# A minibinder along the strand edge and helices of a reductase

A single proline marks the start of a helix in this binding site, and near that helix lies the exposed edge of a β-sheet. The target is 3-oxoacyl-[acyl-carrier protein] reductase from Flavobacteriaceae, possibly just one domain of it, and the binder has 75 residues. Nothing here is measured in a laboratory: the structures and the effects on binding are all computational predictions.

Target sequence: MKGDIINVSSTAGLNGNPNISAYCASKFAVIGMSESLMKEVRKNNIRLNTLTPSTIETDMTVELGMLDKGSENVLQPEDFADLIVAGLKLPRRAMLKSAALWSTNP

Starting binder: MRLLRILRRRRRELGPPPPMEDIADRDEAIYGFIMRAVGVLPDSDLIIVVEHDDDGVTVYVFTADGVPRYELRLR

Modelled complex:
Amino acid sequence: MKGDIINVSSTAGLNGNPNISAYCASKFAVIGMSESLMKEVRKNNIRLNTLTPSTIETDMTVELGMLDKGSENVLQPEDFADLIVAGLKLPRRAMLKSAALWSTNP
Amino acid sequence: MRLLRILRRRRRELGPPPPMEDIADRDEAIYGFIMRAVGVLPDSDLIIVVEHDDDGVTVYVFTADGVPRYELRLR
């Protein structure tokens, strides 16, 4: 059996921020849980990637007024999908253990 | 980790795949599926699972609370 698990956290899982302590705590927990799970499943030839993107422009973030639509300075779903697929395309002997993907000039 | 069912999701056809050298239809389909899931789901609370079996590949998308959202089956 072989497969891949991609656990998505956030930059809030790497650094705490004011006013969102519970959110940051949950994202930190995802990273810790992902590392533990990776060590459990790797012997079954299952790769586990832990990804921490900065803010991505989504239908939800635009509808909630968190972002202006069409911003050139914010990650798009395409950017994140490219990273995920790049990790999947690595030969099975290699695993993208973790990656942070940030906007260059937010 | 248990296989969870994904809620049915319509899938919009994309344009034709790129030239043969750089493409398996499978990779392009996975890319489009992931891109759409990331674009419509709230925040970055995702778990994506790719399973290989003898007949093909299945991609699952869950929100981090373990709720299945989407499934793509490729042969």

In the starting model, the binder's first strand runs beside the target's, with binder L46, I48, V50 and H52 making backbone hydrogen bonds to target V8, I6, D4 and K2 respectively. The binder's second helix lies along the target helix that runs from the proline, P77, to K89. Each step mutates the template, meaning the best design so far, and is ranked against it.

## The paired strand and the loop before it

Step 1 is L46P, and it ranks far lower. In the template, binder L46 rests against target V8 and hydrogen-bonds to its backbone. With proline, no reliable binding arrangement is predicted. Proline lacks an amide hydrogen and bends the chain, so it probably disrupts the strand pairing.

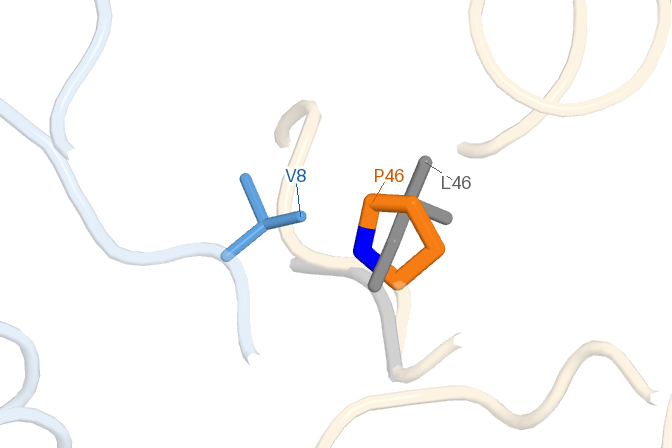
L46P beside target V8, with the old side chain in gray, the new one in orange and the target in blue. Throughout, dashed lines are the polar contacts of just the one model drawn; some don't hold up in repeat predictions, and the text doesn't count them.

Step 2, L41F, ranks lower. This binder loop residue only grazes target T58 as leucine, and has no consistent partner as phenylalanine. Binder P42 picks up target T58 and T61, and binder Y31 gains a hydrogen bond to target D82, but the backbone bond from binder G39 to target D59 disappears. The ring may be displacing the loop.

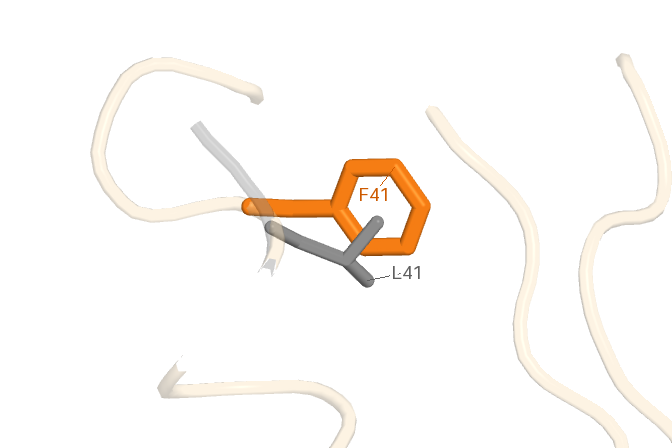
L41F, with no target residue near enough to draw.

With I48M, step 3 ranks far lower. Binder I48 sits in the middle of the paired strand, where it bonds to the backbone of target I6 and lies against its side chain. The methionine variant has no dependable placement on the target. Isoleucine branches at its β-carbon, which favors a strand, and flexible methionine may hold that shape less well.

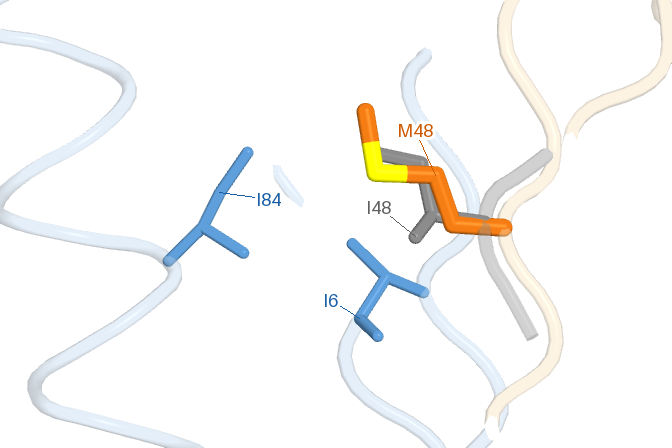
I48M with target I6 and I84.

## Around target L88 and K89

Step 4 combines D27Y/V49A and ranks far lower. Binder D27, on the second helix, touches target K89, while binder V49 on the strand just brushes target D4 and I5. After the mutations, the model cannot settle on a complex. Losing a negative charge near lysine could matter, as could losing a good strand former, and this step cannot separate the two.

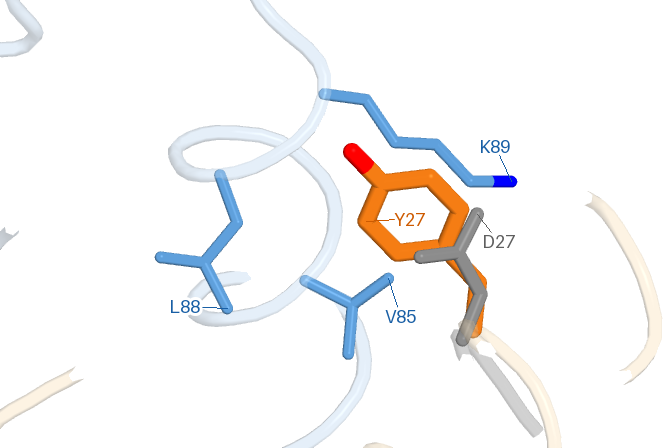
D27Y with target V85, L88 and K89.

V50S, in step 5, ranks far lower. Binder V50 both pairs with the backbone of target D4 and reaches across to L88 on the target helix. Serine leaves the binding arrangement uncertain. A small polar side chain is probably a poor replacement for a nonpolar one facing leucine.

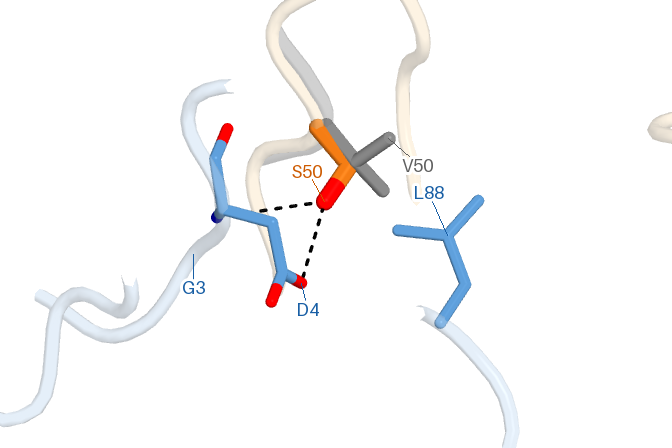
V50S with target G3, D4 and L88.

## The binder's helices

Step 6 brings L4R/F33E, and the design ranks far lower. These positions, on the binder's first and second helices, have no lasting target contact before or after. Elsewhere, binder Y31 gains a hydrogen bond to target D82, binder M35 meets target A81 and binder L41 meets target V8, while the bond from binder G39 to target D59 is lost. Replacing two hydrophobic residues with charged ones may disturb the binder's own fold, though neither mutation can be singled out.

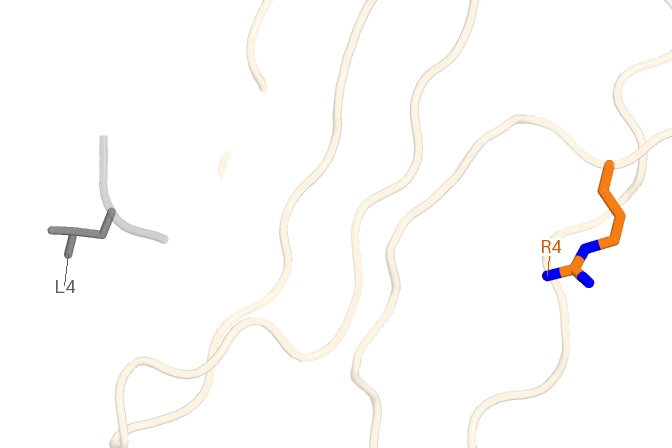
L4R, with the old binder laid onto the new pose and no target residue close enough to show.

Step 7 makes I34V, which ranks lower. Binder position 34, on the second helix, contacts target A81 and I84 with either side chain, but binder G39 again loses its bond to target D59. Valine is one carbon smaller and may fill this nonpolar patch less completely, letting the helix shift.

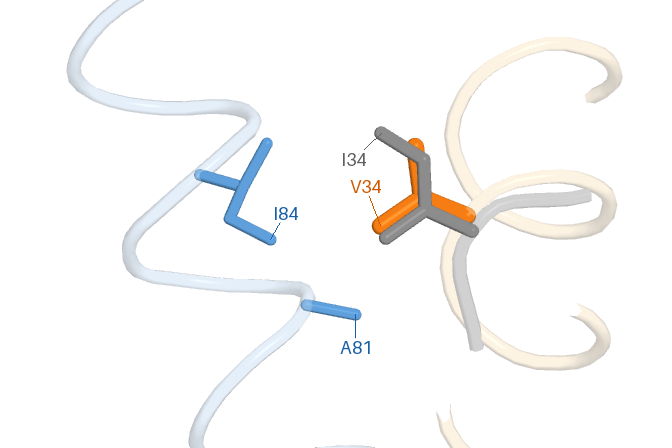
I34V with target A81 and I84.

## The strand center and the charged margins

I48L ranks far lower in step 8. Leucine keeps both the backbone bond and the side-chain contact with target I6. Binder M35 gains target A81, while binder G39 loses its bond to target D59. Leucine and isoleucine have the same size but branch differently, so this result, together with I48M, suggests that shape matters here as well as hydrophobicity.

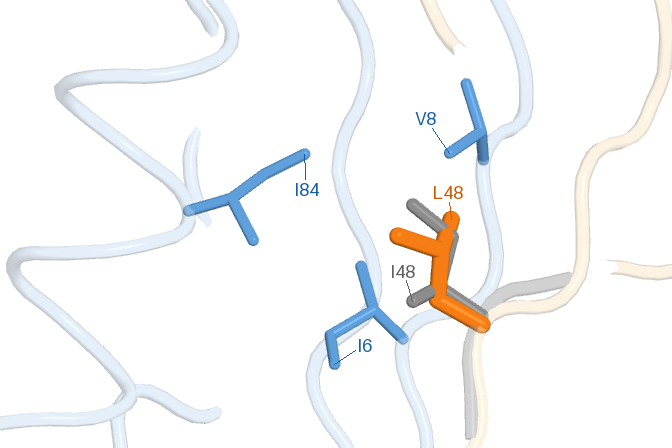
I48L with target I6, V8 and I84.

Step 9, D27N, ranks lower. The contact between binder D27 and target K89 vanishes, asparagine finds no regular partner, and the binder shifts on the target. Since the mutation removes the charge while nearly preserving the shape, attraction to the lysine may help to position this end of the helix.

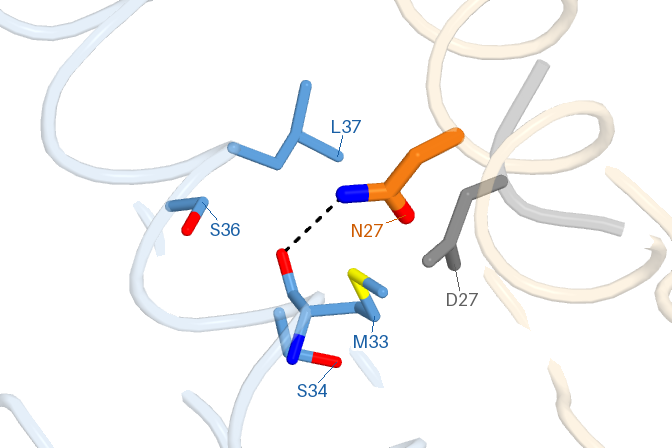
D27N with target M33, S34, S36 and L37, the old binder laid onto the new pose.

The pair I30L/D45W ranks lower in step 10. Binder helix position 30 only skims target L88 in both versions. In the loop, binder D45 forms a salt bridge with target K27, whereas tryptophan lies against target V30 and M33 instead. Binder D27 gains a salt bridge to target K89, and binder V50 gains side-chain contact with target D4. Giving up the K27 charge pair is a plausible cost, but I30L may also contribute.

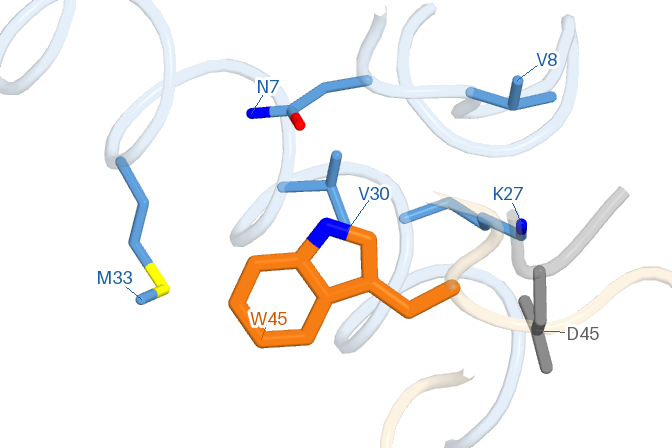
D45W with target N7, V8, K27, V30 and M33.

## The helix tip beside target P77

In step 11, G39Y ranks far lower. Binder G39 ends the second helix and makes the backbone hydrogen bond to target D59. With tyrosine there, no convincing complex emerges. Close backbone contact leaves little room, and the large ring probably crowds the target.

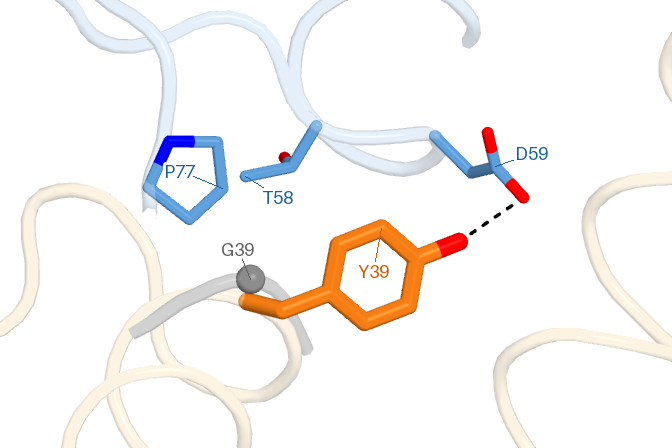
G39Y with target T58, D59 and P77.

In step 12, G39A ranks higher and becomes the template. Alanine retains the backbone bond to target D59 and adds a contact with the ring of target P77. The space seems to suit a methyl group, although it apparently cannot take a tyrosine. Alanine also favors a helix more than glycine does, which may steady the tip.

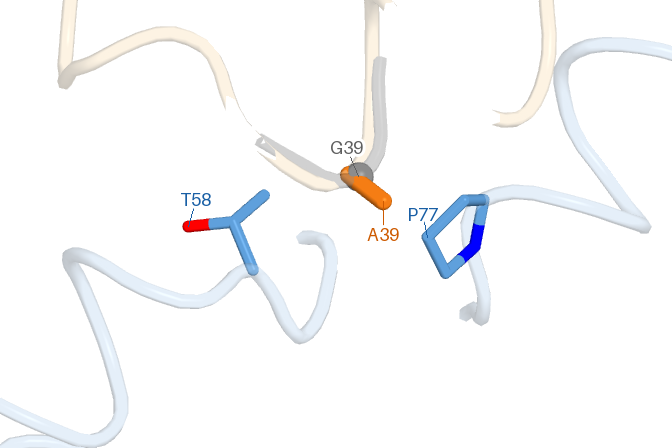
G39A with target T58 and P77.

## Side chains of the paired strand

Step 13 applies I48L to the template carrying A39, and it ranks lower. Leucine again preserves both interactions with target I6, while binder Y31 loses touch with target E78. The penalty is smaller than in step 8, but it points the same way on a second background, supporting a preference for isoleucine's shape.

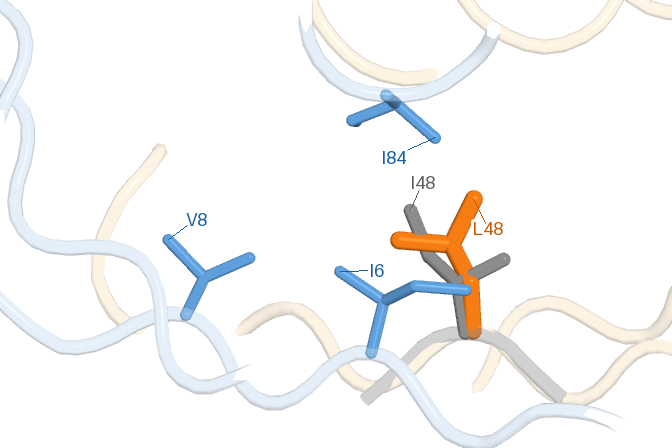
I48L with target I6, V8 and I84.

V50N follows in step 14 and ranks far lower. Asparagine keeps the backbone bond to target D4 and the contact with target L88, and now also leans on D4. Binder M35 gains target A81. These contacts alone do not explain the drop. As with serine, the likely cost is placing a polar group against leucine, where it sheds water without gaining a good partner.

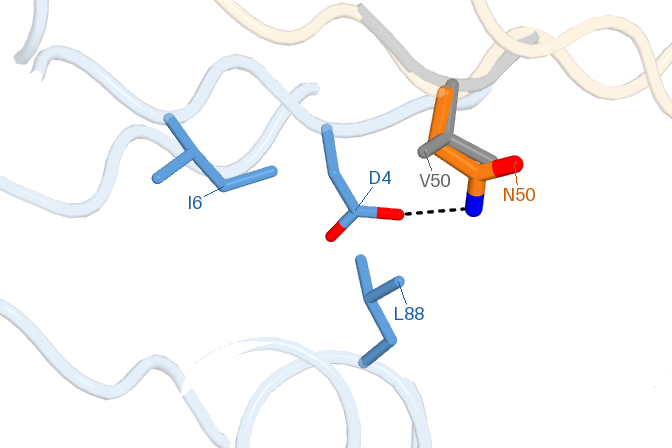
V50N with target D4, I6 and L88.

## The face from target E78 to V85

Step 15 introduces Y31P, ranking far lower. In the template, binder Y31 spreads across target E78, A81, D82 and V85. The proline variant yields no trustworthy pose. Besides removing a broad side chain, proline interrupts helical hydrogen bonding and probably distorts the helix that carries binder I34 and V38.

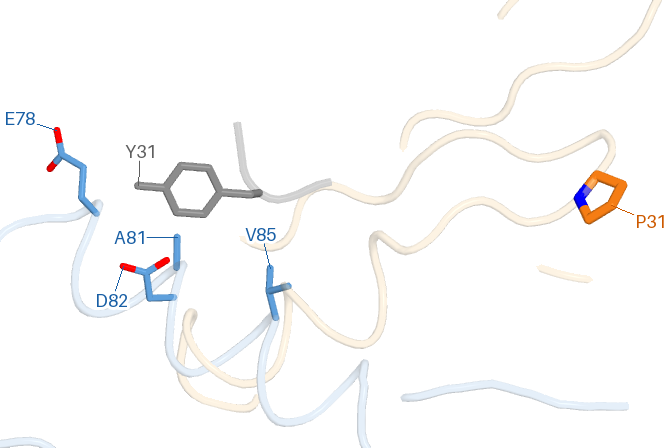
Y31P with target E78, A81, D82 and V85, the variant laid onto the earlier design's pose.

Step 16 introduces M35A, ranking higher, so A35 joins A39 in the template. Binder M35 touches target P77 and E78, and alanine keeps only E78 in this model. Binder D45 gains target V30, and binder Y31 loses target V85. The contacts offer no clear reason for the improvement. Perhaps a short, helix-favoring residue lets the two helices sit together without having to immobilize a long side chain.

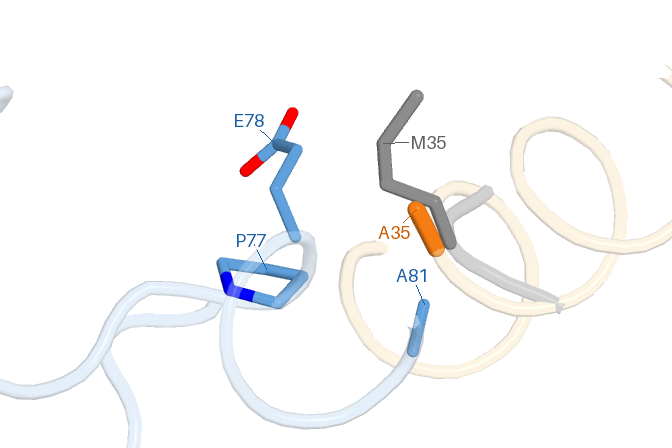
M35A with target P77, E78 and A81.

With Y31F, step 17 ranks about the same, and the template keeps tyrosine. Either ring at binder position 31 lies over target E78, A81 and D82. The tyrosine hydroxyl therefore seems to contribute little on this background.

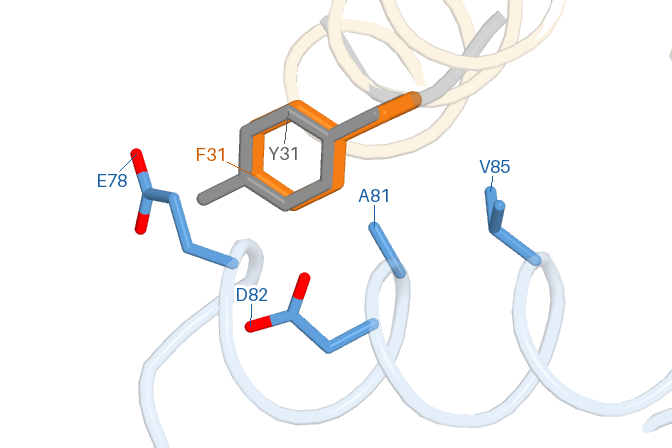
Y31F with target E78, A81, D82 and V85.

## Target V8 and the acidic patch

L46I, in step 18, ranks roughly level with the template, which stays unchanged. Isoleucine preserves the backbone bond and side-chain contact with target V8, although binder D45 loses target V30. Swapping leucine and isoleucine is tolerated here, unlike at binder position 48. Together with L46P, this suggests that an intact strand backbone matters more at position 46 than the exact branching.

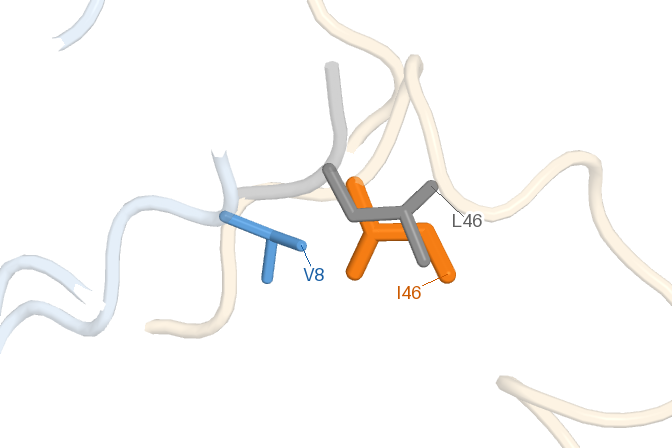
L46I with target V8.

Step 19 makes L4R/Y31R, which ranks higher and becomes the template. Binder position 4 still has no persistent target contact. At binder position 31, arginine gives up the tyrosine's contact with target A81, keeps E78 and D82, and forms a salt bridge with D82. Binder R2 also meets target M1, while binder D45 loses target V30.

A long, positive side chain suits this acidic patch, making the salt bridge a reasonable explanation, but neither mutation is tested alone. The presence of L4R here also hints that F33E is the greater problem in step 6, although the backgrounds differ.

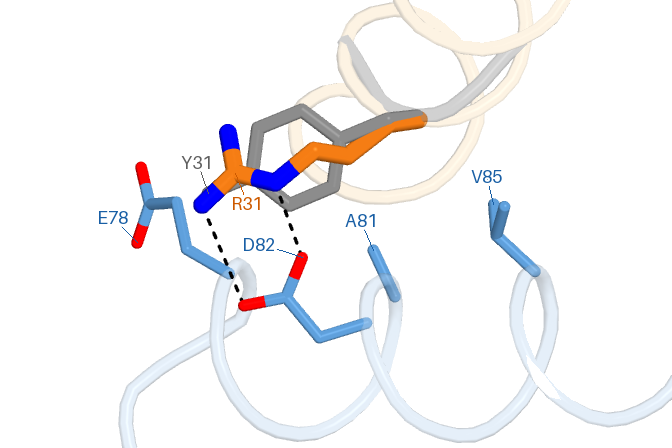
Y31R with target E78, A81, D82 and V85.

## The assembled interface

The best design overall carries L4R/Y31R/M35A/G39A. It ranks far higher than the starting binder, and its interface is predicted with confidence.

Final binder: MRLRRILRRRRRELGPPPPMEDIADRDEAIRGFIARAVAVLPDSDLIIVVEHDDDGVTVYVFTADGVPRYELRLR

In this model, binder A35 touches both target P77 and E78, and binder R36 forms a salt bridge with target D59.

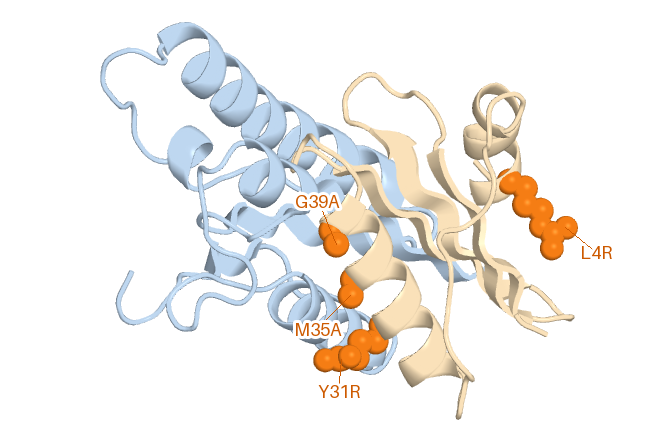
The whole final complex, with the target in pale blue, the binder in pale orange and the side chains that differ from the start as orange spheres.

## What this target wants from a binder

The predictions favor an unbroken strand, with binder positions 46, 48, 50 and 52 paired to target V8, I6, D4 and K2. Position 46 takes leucine or isoleucine. Position 48 prefers isoleucine over leucine or methionine, and position 50 prefers nonpolar valine against target L88.

On the binder's helix, they favor isoleucine at 34 against target A81 and I84, and alanine at 35 and 39 near target P77, with the backbone bond to target D59 preserved. Binder V38, never mutated here, contacts target I56, P77 and F80.

Around this nonpolar center, the best-ranked model matches charges: binder D27 near target K89, binder D45 with target K27, and binder R31 with target D82. The evidence for the last two comes from double mutations, and an aromatic ring also serves at 31.

The predictions argue against proline at binder positions 31 and 46, bulky rings at 39 and 41, and polar residues at 50. They also suggest caution in replacing hydrophobic residues that may support the binder's own fold, even when those residues have no steady contact with the target.